User: What surface does this minibinder cover on its target, a putative PepSY-like beta-lactamase inhibitor from Flavobacteriaceae?

Target: MDKVPEAEDVLWTVENNIYQVDYFLSAKHTSSYFDEQGQWLETETEIAVDELPHKVLQTLRTKMGEYEILDIELVATRAGKILYEVDLEKDGKTYDILFDQEGKILRKKI

Starting binder: EEPLSREELVARLARLVERYPDEPDASALYELAVLSPSGFEASDDGNRGLAMMTMFLERLVERLAERQ

In silico complex, binder last:
Amino acid sequence: MDKVPEAEDVLWTVENNIYQVDYFLSAKHTSSYFDEQGQWLETETEIAVDELPHKVLQTLRTKMGEYEILDIELVATRAGKILYEVDLEKDGKTYDILFDQEGKILRKKI
Amino acid sequence: EEPLSREELVARLARLVERYPDEPDASALYELAVLSPSGFEASDDGNRGLAMMTMFLERLVERLAERQ
Repeated sequence: MDKVPEAEDVLWTVENNIYQVDYFLSAKHTSSYFDEQGQWLETETEIAVDELPHKVLQTLRTKMGEYEILDIELVATRAGKILYEVDLEKDGKTYDILFDQEGKILRKKI
Repeated sequence: EEPLSREELVARLARLVERYPDEPDASALYELAVLSPSGFEASDDGNRGLAMMTMFLERLVERLAERQ
């Protein structure tokens, strides 16, 4: 009998009327966000590089091949979009790159 | 108001998800409720989580009733 994975280290926090729950599933971090009316806003899930869409991985390899990947999150938004946030490092600097499912870069933050 | 147990939350949210399959609030709360963390019911953080989930469920039910 397979069981539902057990969440570990569940923590609820509230900031600026946004309720955030953080937990780990099989050592991978997840954050879910709700407003004060209980409306779900988004969920961010840590994922491995081999879980990225092929097109996102292709963009990383072709445009950012010299960068080290520090962290990858799948972002599910209330609007129904699935996005990918990738933290990269090069020469001591960290970059936060947001991709859509087709590998298009939507945002770059340094 | 008295927090529901995890089992009660799962049962009520499962019915909401079945009745309102396109409702993202019900689906998100249901997924949280089906998680079974150690200490979720036996710690201060677990008890607070059940109270928050109960409050969100009540507000969700109220919103769904107003739409009818």

Expert: It covers a sheet rich in aromatic residues, including the target's Trp12, Tyr19, Tyr23 and Phe34, bordered by loops carrying Glu6, Gln37, Trp40 and Arg78. All structures and binding effects here are computed, not measured. Mutated residues are always the binder's, and the partners they touch are the target's.

User: Leu29 touches Phe34, Leu32 the sheet's center, and Leu35 Leu25. Do Leu29 to Lys, Leu32 to Met and Leu35 to Gly raise, lower or preserve binding?

Expert: They lower predicted binding sharply. Met32 keeps the same partners, but Gly35 loses Leu25 and the binder shifts, perhaps because glycine removes packing and loosens the helix.

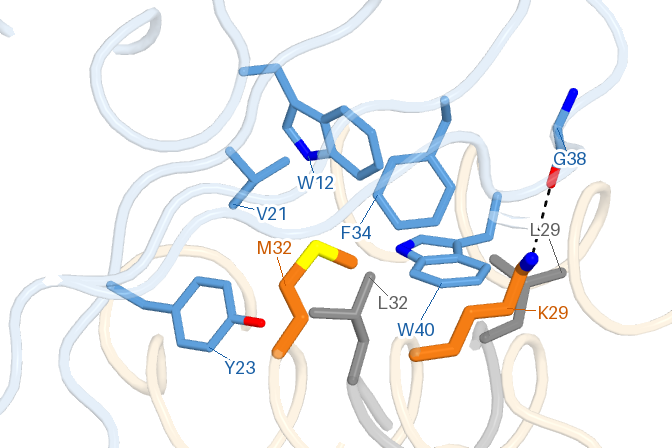
Leu32 to Met and Leu29 to Lys near target Trp12 and Phe34, with old side chains gray, new ones orange and target residues blue. Only one of the repeated predictions is pictured each time, with dashes for its possible hydrogen bonds; only those that persist from model to model count as bonds in the text.

User: Ala28 touches Phe34 and Trp40, Ser36 grazes Ala7, and Met52 meets Trp12 and Tyr19. Do Ala28 to Val, Ser36 to Phe and Met52 to Ile compromise recognition?

Expert: No, predicted recognition improves, and this becomes the working design. Val28 and Ile52 keep those partners, Phe36 brushes Val10 and Trp12, and binder Arg48 gains a hydrogen bond to Trp12's backbone. Added hydrophobic bulk plausibly suits the sheet, though no mutation earns individual credit.

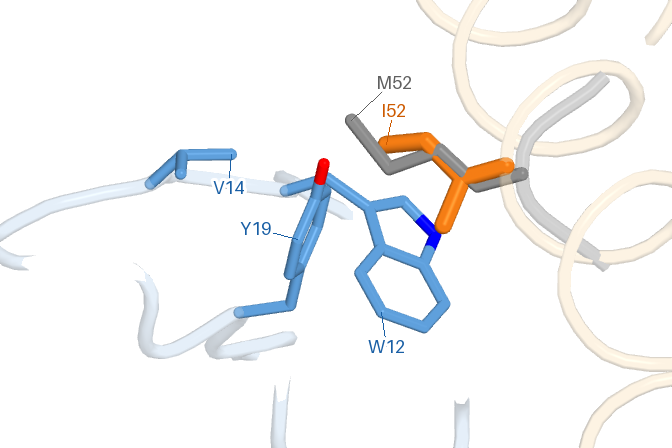
Met52 to Ile near target Trp12 and Tyr19.

User: Pro24 rests on Trp40, while Pro37 and Ser38 contact Glu6. Would Pro24 to Asp, Pro37 to Asp and Ser38 to Ala strengthen the grip?

Expert: No, the predicted grip is far weaker, with no reliable placement. Asp37 may repel Glu6.

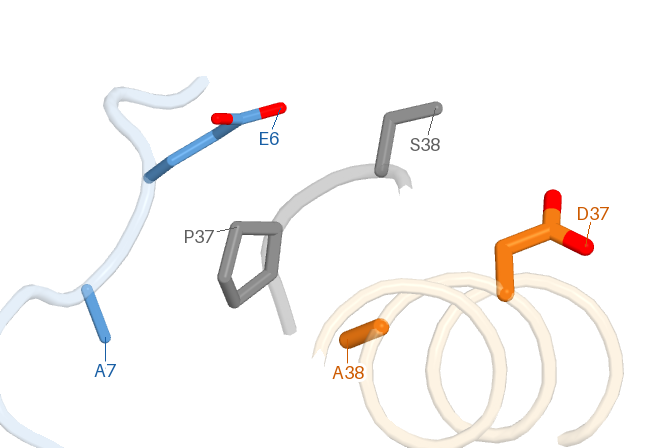
Pro37 to Asp and Ser38 to Ala near target Glu6, overlaid on the earlier pose.

User: Val34 grazes Val4, Met55 touches Tyr19, and Phe56 nestles among Trp12, Tyr19, Phe34 and Gly38. Is the variant with Val34 to Phe, Met55 to Phe and Phe56 to Ser stronger?

Expert: No, it is predicted to be much weaker, and its position is uncertain. Serine probably leaves that aromatic patch unfilled.

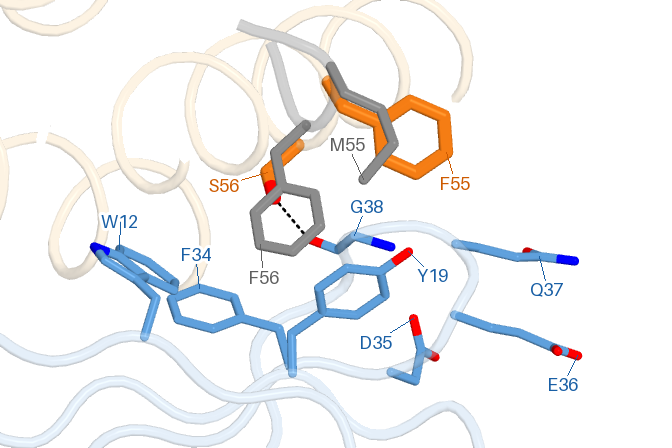
Phe56 to Ser and Met55 to Phe near target Trp12, Tyr19 and Phe34.

User: Flanking Phe56 on the binder's fourth helix, Arg48 and Arg59 bond to the backbones of Trp12 and Glu36, respectively. Are Arg48 to Glu, Phe56 to Glu and Arg59 to His harmful or helpful?

Expert: Very harmful, by prediction, leaving no dependable pose. Burying a carboxylate among aromatic rings is likely costly.

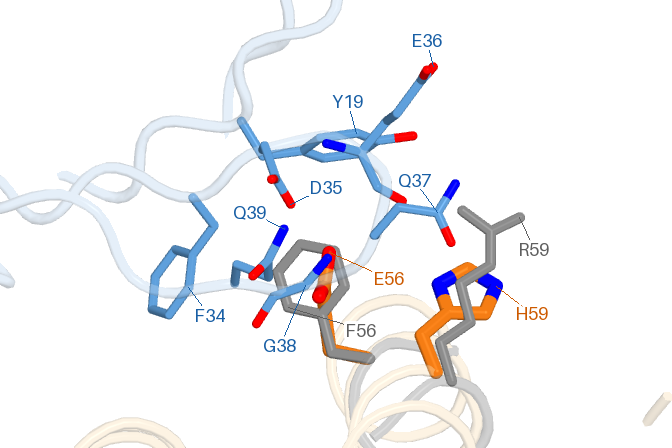
Phe56 to Glu and Arg59 to His near target Phe34 and Glu36, overlaid on the earlier pose.

User: Leu35 now touches Tyr23 and Leu25, Pro24 Trp40, and Arg48 Trp12. Verdict on Pro24 to Asp, Leu35 to Ala and Arg48 to Val?

Expert: Strongly detrimental in the prediction. Asp24 still meets Trp40, but Ala35 loses both sheet partners and Val48 the hydrogen bond, which may be why the binder shifts.

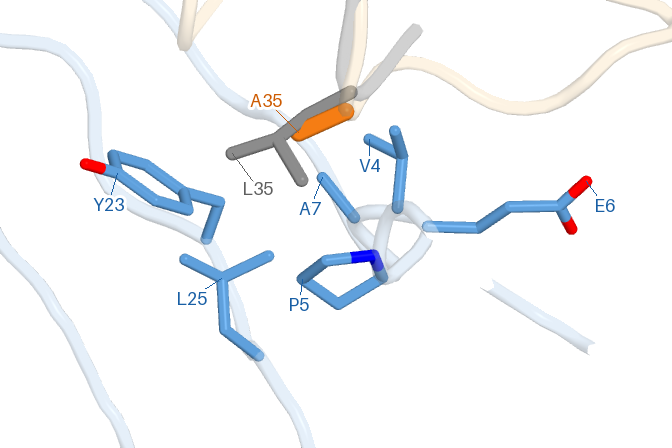
Leu35 to Ala near target Ala7, Tyr23 and Leu25.

User: Leu35 also bonds to Ala7, backbone to backbone; Pro37 touches Glu6, and Arg63 bonds to Gln37's backbone. What do Leu35 to Asp, Pro37 to Asn and Arg63 to Asn do to binding?

Expert: They lower predicted binding. Asn63 bonds to Gln37, but Asn37 disengages and Asp35 hardly reaches Leu25, a presumably poor neighbor for a charge.

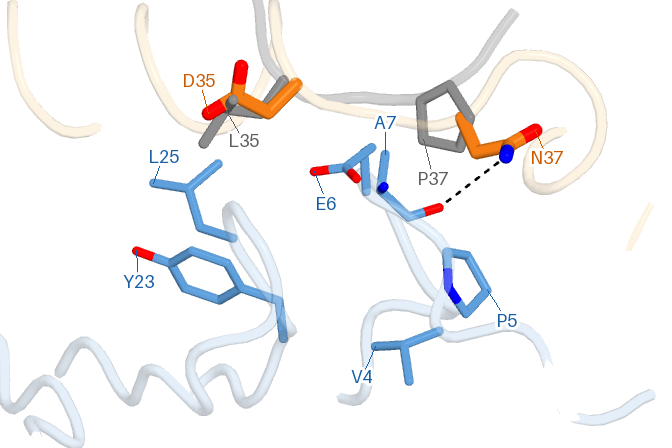
Leu35 to Asp and Pro37 to Asn near target Glu6 and Leu25.

User: Arg48 and Phe56 contact Trp12, and Gly49 skims it. Do Arg48 to Leu, Gly49 to Val and Phe56 to Thr compromise recognition?

Expert: Yes, predicted recognition suffers badly, and no clear pose emerges. Threonine probably cannot replace the ring's broad packing.

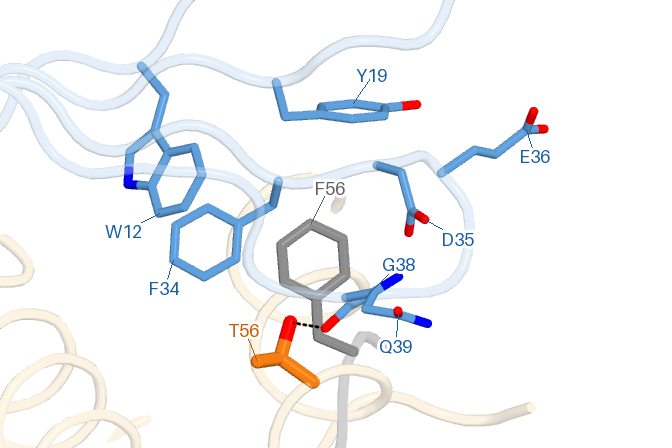
Phe56 to Thr near target Trp12, Tyr19 and Phe34.

User: Pro24 touches Trp40, while Val34 skims Val4 and Asp45 skims Val10. Would Pro24 to Gln, Val34 to Phe and Asp45 to Phe strengthen the grip?

Expert: No, the modelled grip weakens greatly. With no trustworthy pose, contacts do not explain why.

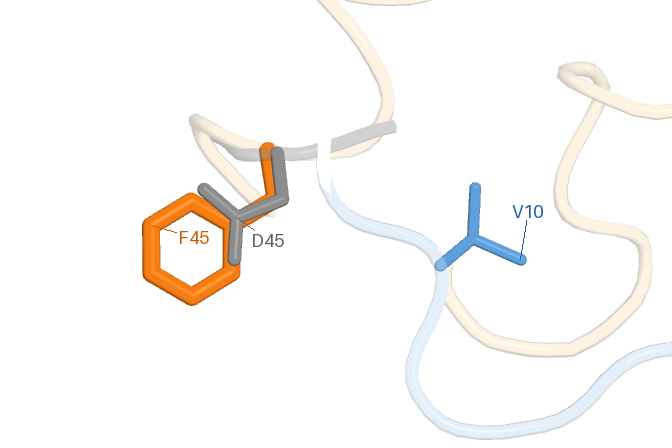
Asp45 to Phe near target Val10, overlaid on the earlier pose.

User: Pro37 touches Glu6 from a loop; Leu29 and Val61 currently lack steady partners. Is the variant with Leu29 to Tyr, Pro37 to Arg and Val61 to Ile stronger?

Expert: Yes, it is predicted to be stronger and becomes the working design. Tyr29 lies against Phe34 and bonds to Gly38's backbone, while Arg37 forms a salt bridge with Glu6 and bonds to Val4's backbone. Ile61 makes no steady contact. Elsewhere, binder Glu23 pairs with Arg78 and Phe36 settles onto Ala7 and Trp12, though Leu32 and Leu35 lose some packing. The new polar links may secure the rim.

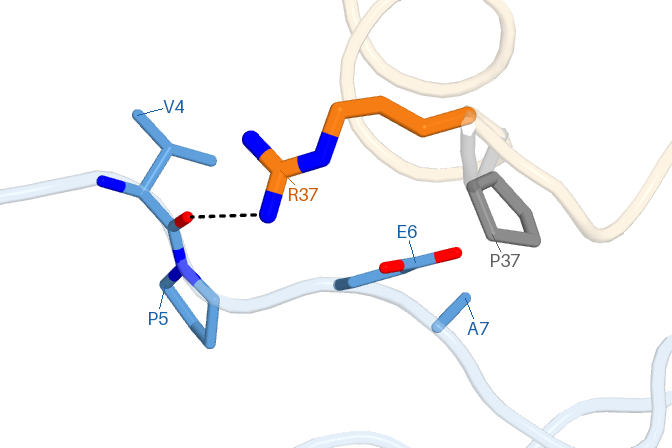
Pro37 to Arg near target Val4 and Glu6.

User: Leu35 touches Leu25, Arg48 Trp12, and Phe56 the aromatic patch. Are Leu35 to Gln, Arg48 to Lys and Phe56 to Tyr harmful or helpful?

Expert: Very harmful, apparently, with no convincing predicted pose. Even tyrosine's added hydroxyl may fit poorly, though its effect is not isolated.

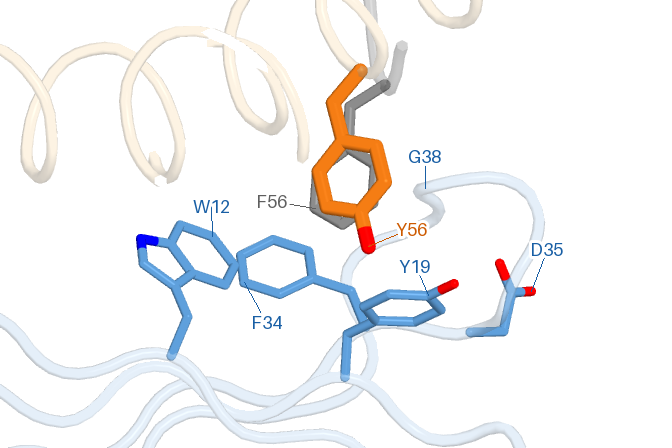
Phe56 to Tyr near target Trp12, Tyr19 and Phe34.

User: Phe36 spans Ala7, Val10, Trp12, Val21 and Tyr23, Ala42 has no steady partner, and Phe56 fills its patch. Verdict on Phe36 to Met, Ala42 to Val and Phe56 to Tyr?

Expert: Highly detrimental, as computed, and the placement is unreliable. Altering both rings probably disrupts the central packing.

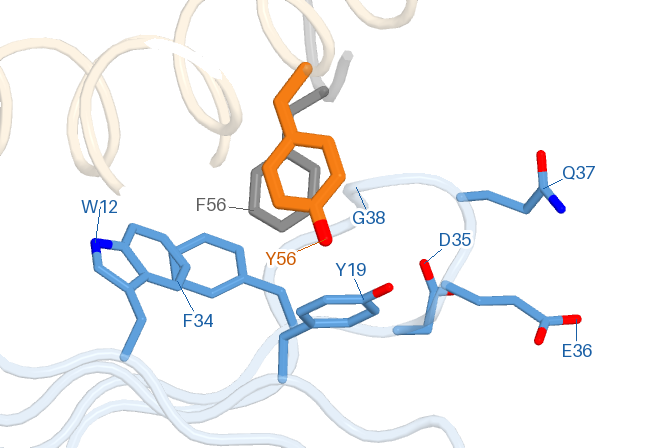
Phe56 to Tyr beside target Tyr19, Phe34 and Gly38.

User: Ser38 bonds to Glu6, Arg59 to Glu36, and Arg63 to Gln37. Do Ser38 to Tyr, Arg59 to His and Arg63 to Asn raise, lower or preserve binding?

Expert: They lower predicted binding. His59 bonds to Gln37's backbone, but Tyr38 merely leans on Glu6 and Asn63 lets go. Lost hydrogen bonds are a plausible cause.

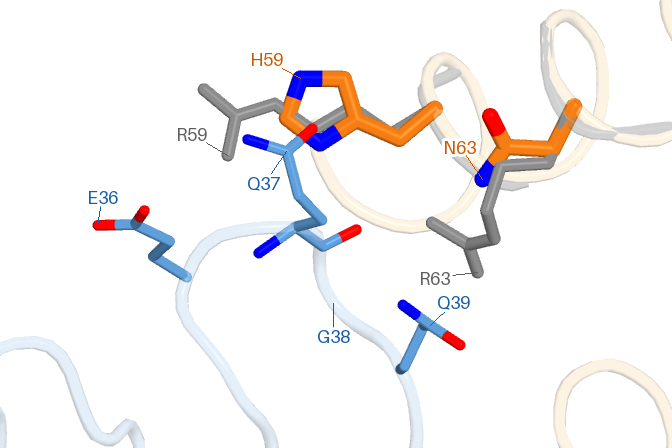
Arg59 to His and Arg63 to Asn near target Glu36 and Gln37.

User: With Ser38 holding Glu6, and Arg48 and Phe56 on Trp12, do Ser38 to Asp, Arg48 to Met and Phe56 to Trp compromise recognition?

Expert: Yes, severely, in the prediction. Trp56 retains phenylalanine's partners, but Asp38 and Met48 disengage, suggesting that a large ring cannot make up for missing polar anchors.

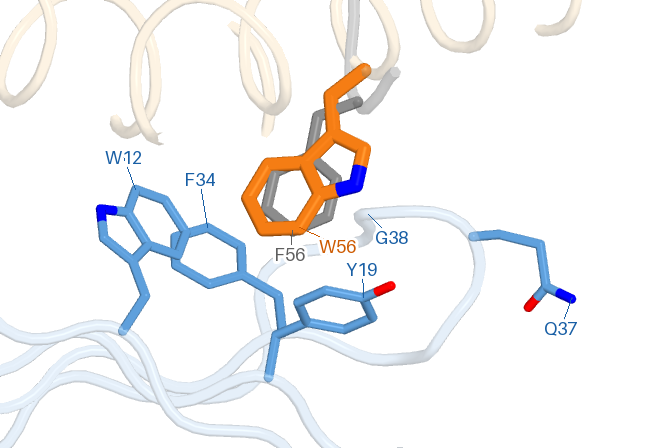
Phe56 to Trp near target Trp12, Tyr19 and Phe34.

User: Asp25 engages Gln39, Trp40 and Arg78, Arg37 holds Val4 and Glu6, and Arg48 holds Trp12. Would Asp25 to Glu, Arg37 to Tyr and Arg48 to Ile strengthen the grip?

Expert: No, the expected grip weakens. Glu25 preserves aspartate's links, but Tyr37 and Ile48 find no lasting partners, so the missing arginines seem the likelier cause.

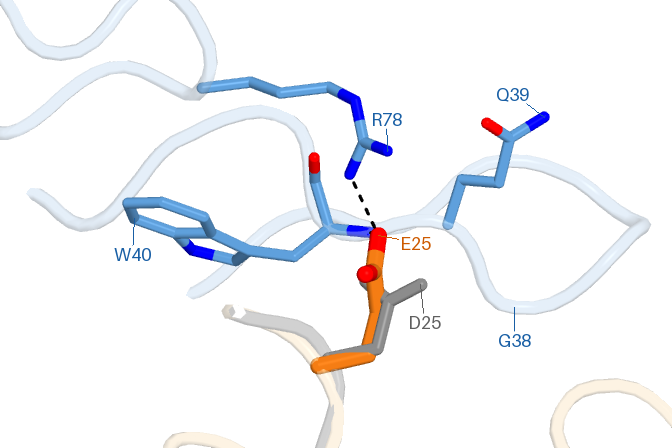
Asp25 to Glu near target Trp40 and Arg78.

User: Val28 touches Phe34 and Trp40, Leu35 Leu25, and Met55 Tyr19. Is the variant with Val28 to Ala, Leu35 to Ser and Met55 to Ala stronger?

Expert: No, it is modelled as weaker. These positions lose Phe34, Leu25 and Tyr19, probably because the shorter side chains cannot reach.

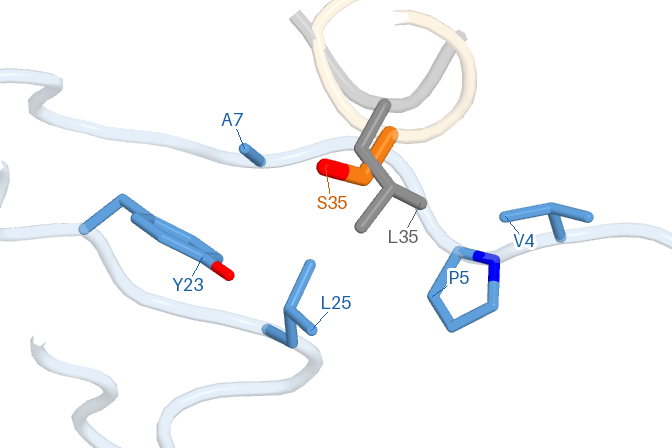
Leu35 to Ser near target Ala7 and Leu25.

User: Ser38 bonds to Glu6, Gly39 brushes Glu6 and Val10, and Arg59 contacts Glu36 and Gln37. Are Ser38 to Lys, Gly39 to Tyr and Arg59 to Tyr harmful or helpful?

Expert: Very harmful, by prediction, with no settled pose. Crowding and lost hydrogen bonds are both possible.

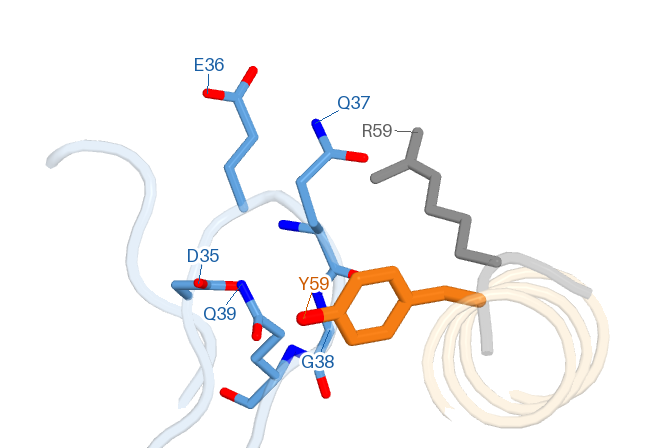
Arg59 to Tyr near target Glu36 and Gln37, overlaid on the earlier pose.

User: Leu35 meets Ala7 and Leu25, Arg37 pairs with Glu6, and Arg59 bonds to Glu36. Verdict on Leu35 to Ile, Arg37 to His and Arg59 to Tyr?

Expert: Strongly detrimental to predicted binding. Ile35 keeps its partners, but His37 detaches, Tyr59 only rests on Gln37, and the binder moves. Neither ring seems to replace arginine's reach and charge.

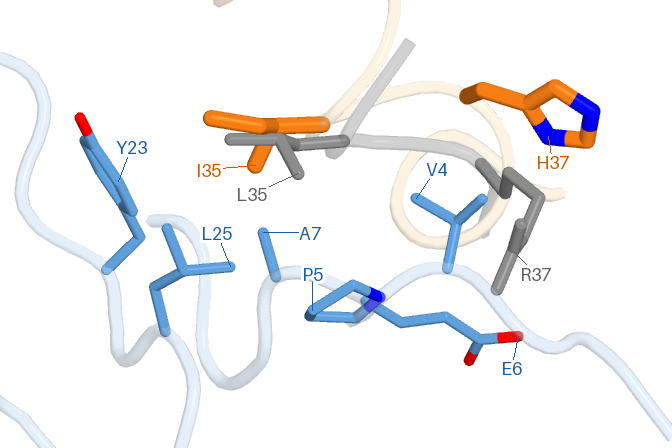
Leu35 to Ile and Arg37 to His near target Glu6 and Leu25.

User: Val34 skims Val4, Gly39 skims Glu6 and Val10, and Ile52 sits on Trp12 and Tyr19. Do Val34 to Leu, Gly39 to Val and Ile52 to Trp raise, lower or preserve binding?

Expert: They lower computed binding greatly. Trp52 also reaches Phe34 and Gly38, but the pose changes and binder Glu23 loses Arg78. The extra bulk may displace the binder.

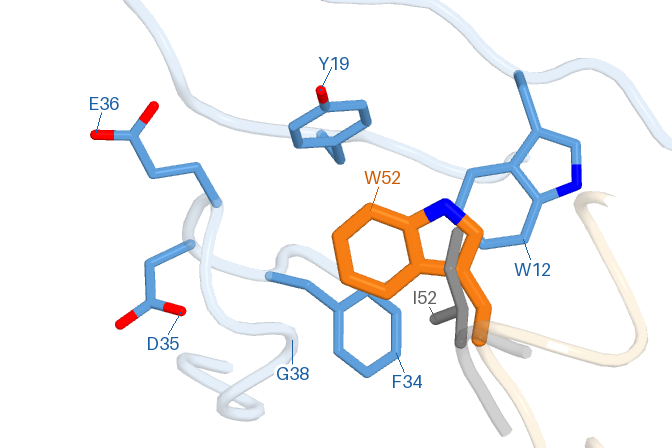
Ile52 to Trp near target Trp12, Tyr19 and Phe34, with the old binder overlaid on the new pose.

User: Which design is best overall?

Expert: The one carrying Ala28 to Val, Leu29 to Tyr, Ser36 to Phe, Pro37 to Arg, Met52 to Ile and Val61 to Ile. It is predicted to bind far better than the start, with a confidently modelled interface.

Final binder: EEPLSREELVARLARLVERYPDEPDASVYYELAVLFRSGFEASDDGNRGLAIMTMFLERLIERLAERQ

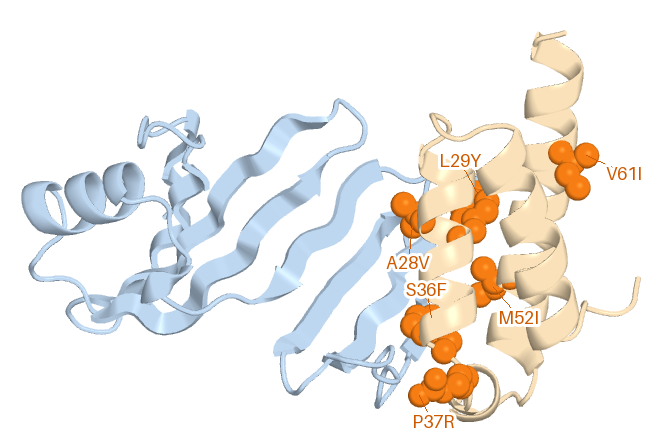
The final complex, with the target pale blue, the binder pale orange and changed side chains as orange spheres.

User: What does this target want from a binder?

Expert: The predictions favor well-fitted hydrophobic cover for the sheet: phenylalanines at binder positions 36 and 56, supported by Val28, Tyr29, Leu32, Leu35, Ile52, Met53 and Met55. Around it they favor complementary polar groups, with binder Glu23 and Asp25 facing target Arg78, and binder Arg37 and Ser38 facing target Glu6. Long arginines at binder positions 48, 59 and 63 reach the target's backbone.

They disfavor variants that replace binder Phe56, even with another aromatic, change Leu35, remove those arginines, or add bulk at Gly39 and Ile52. Because the mutations come in groups, each preference remains an inference.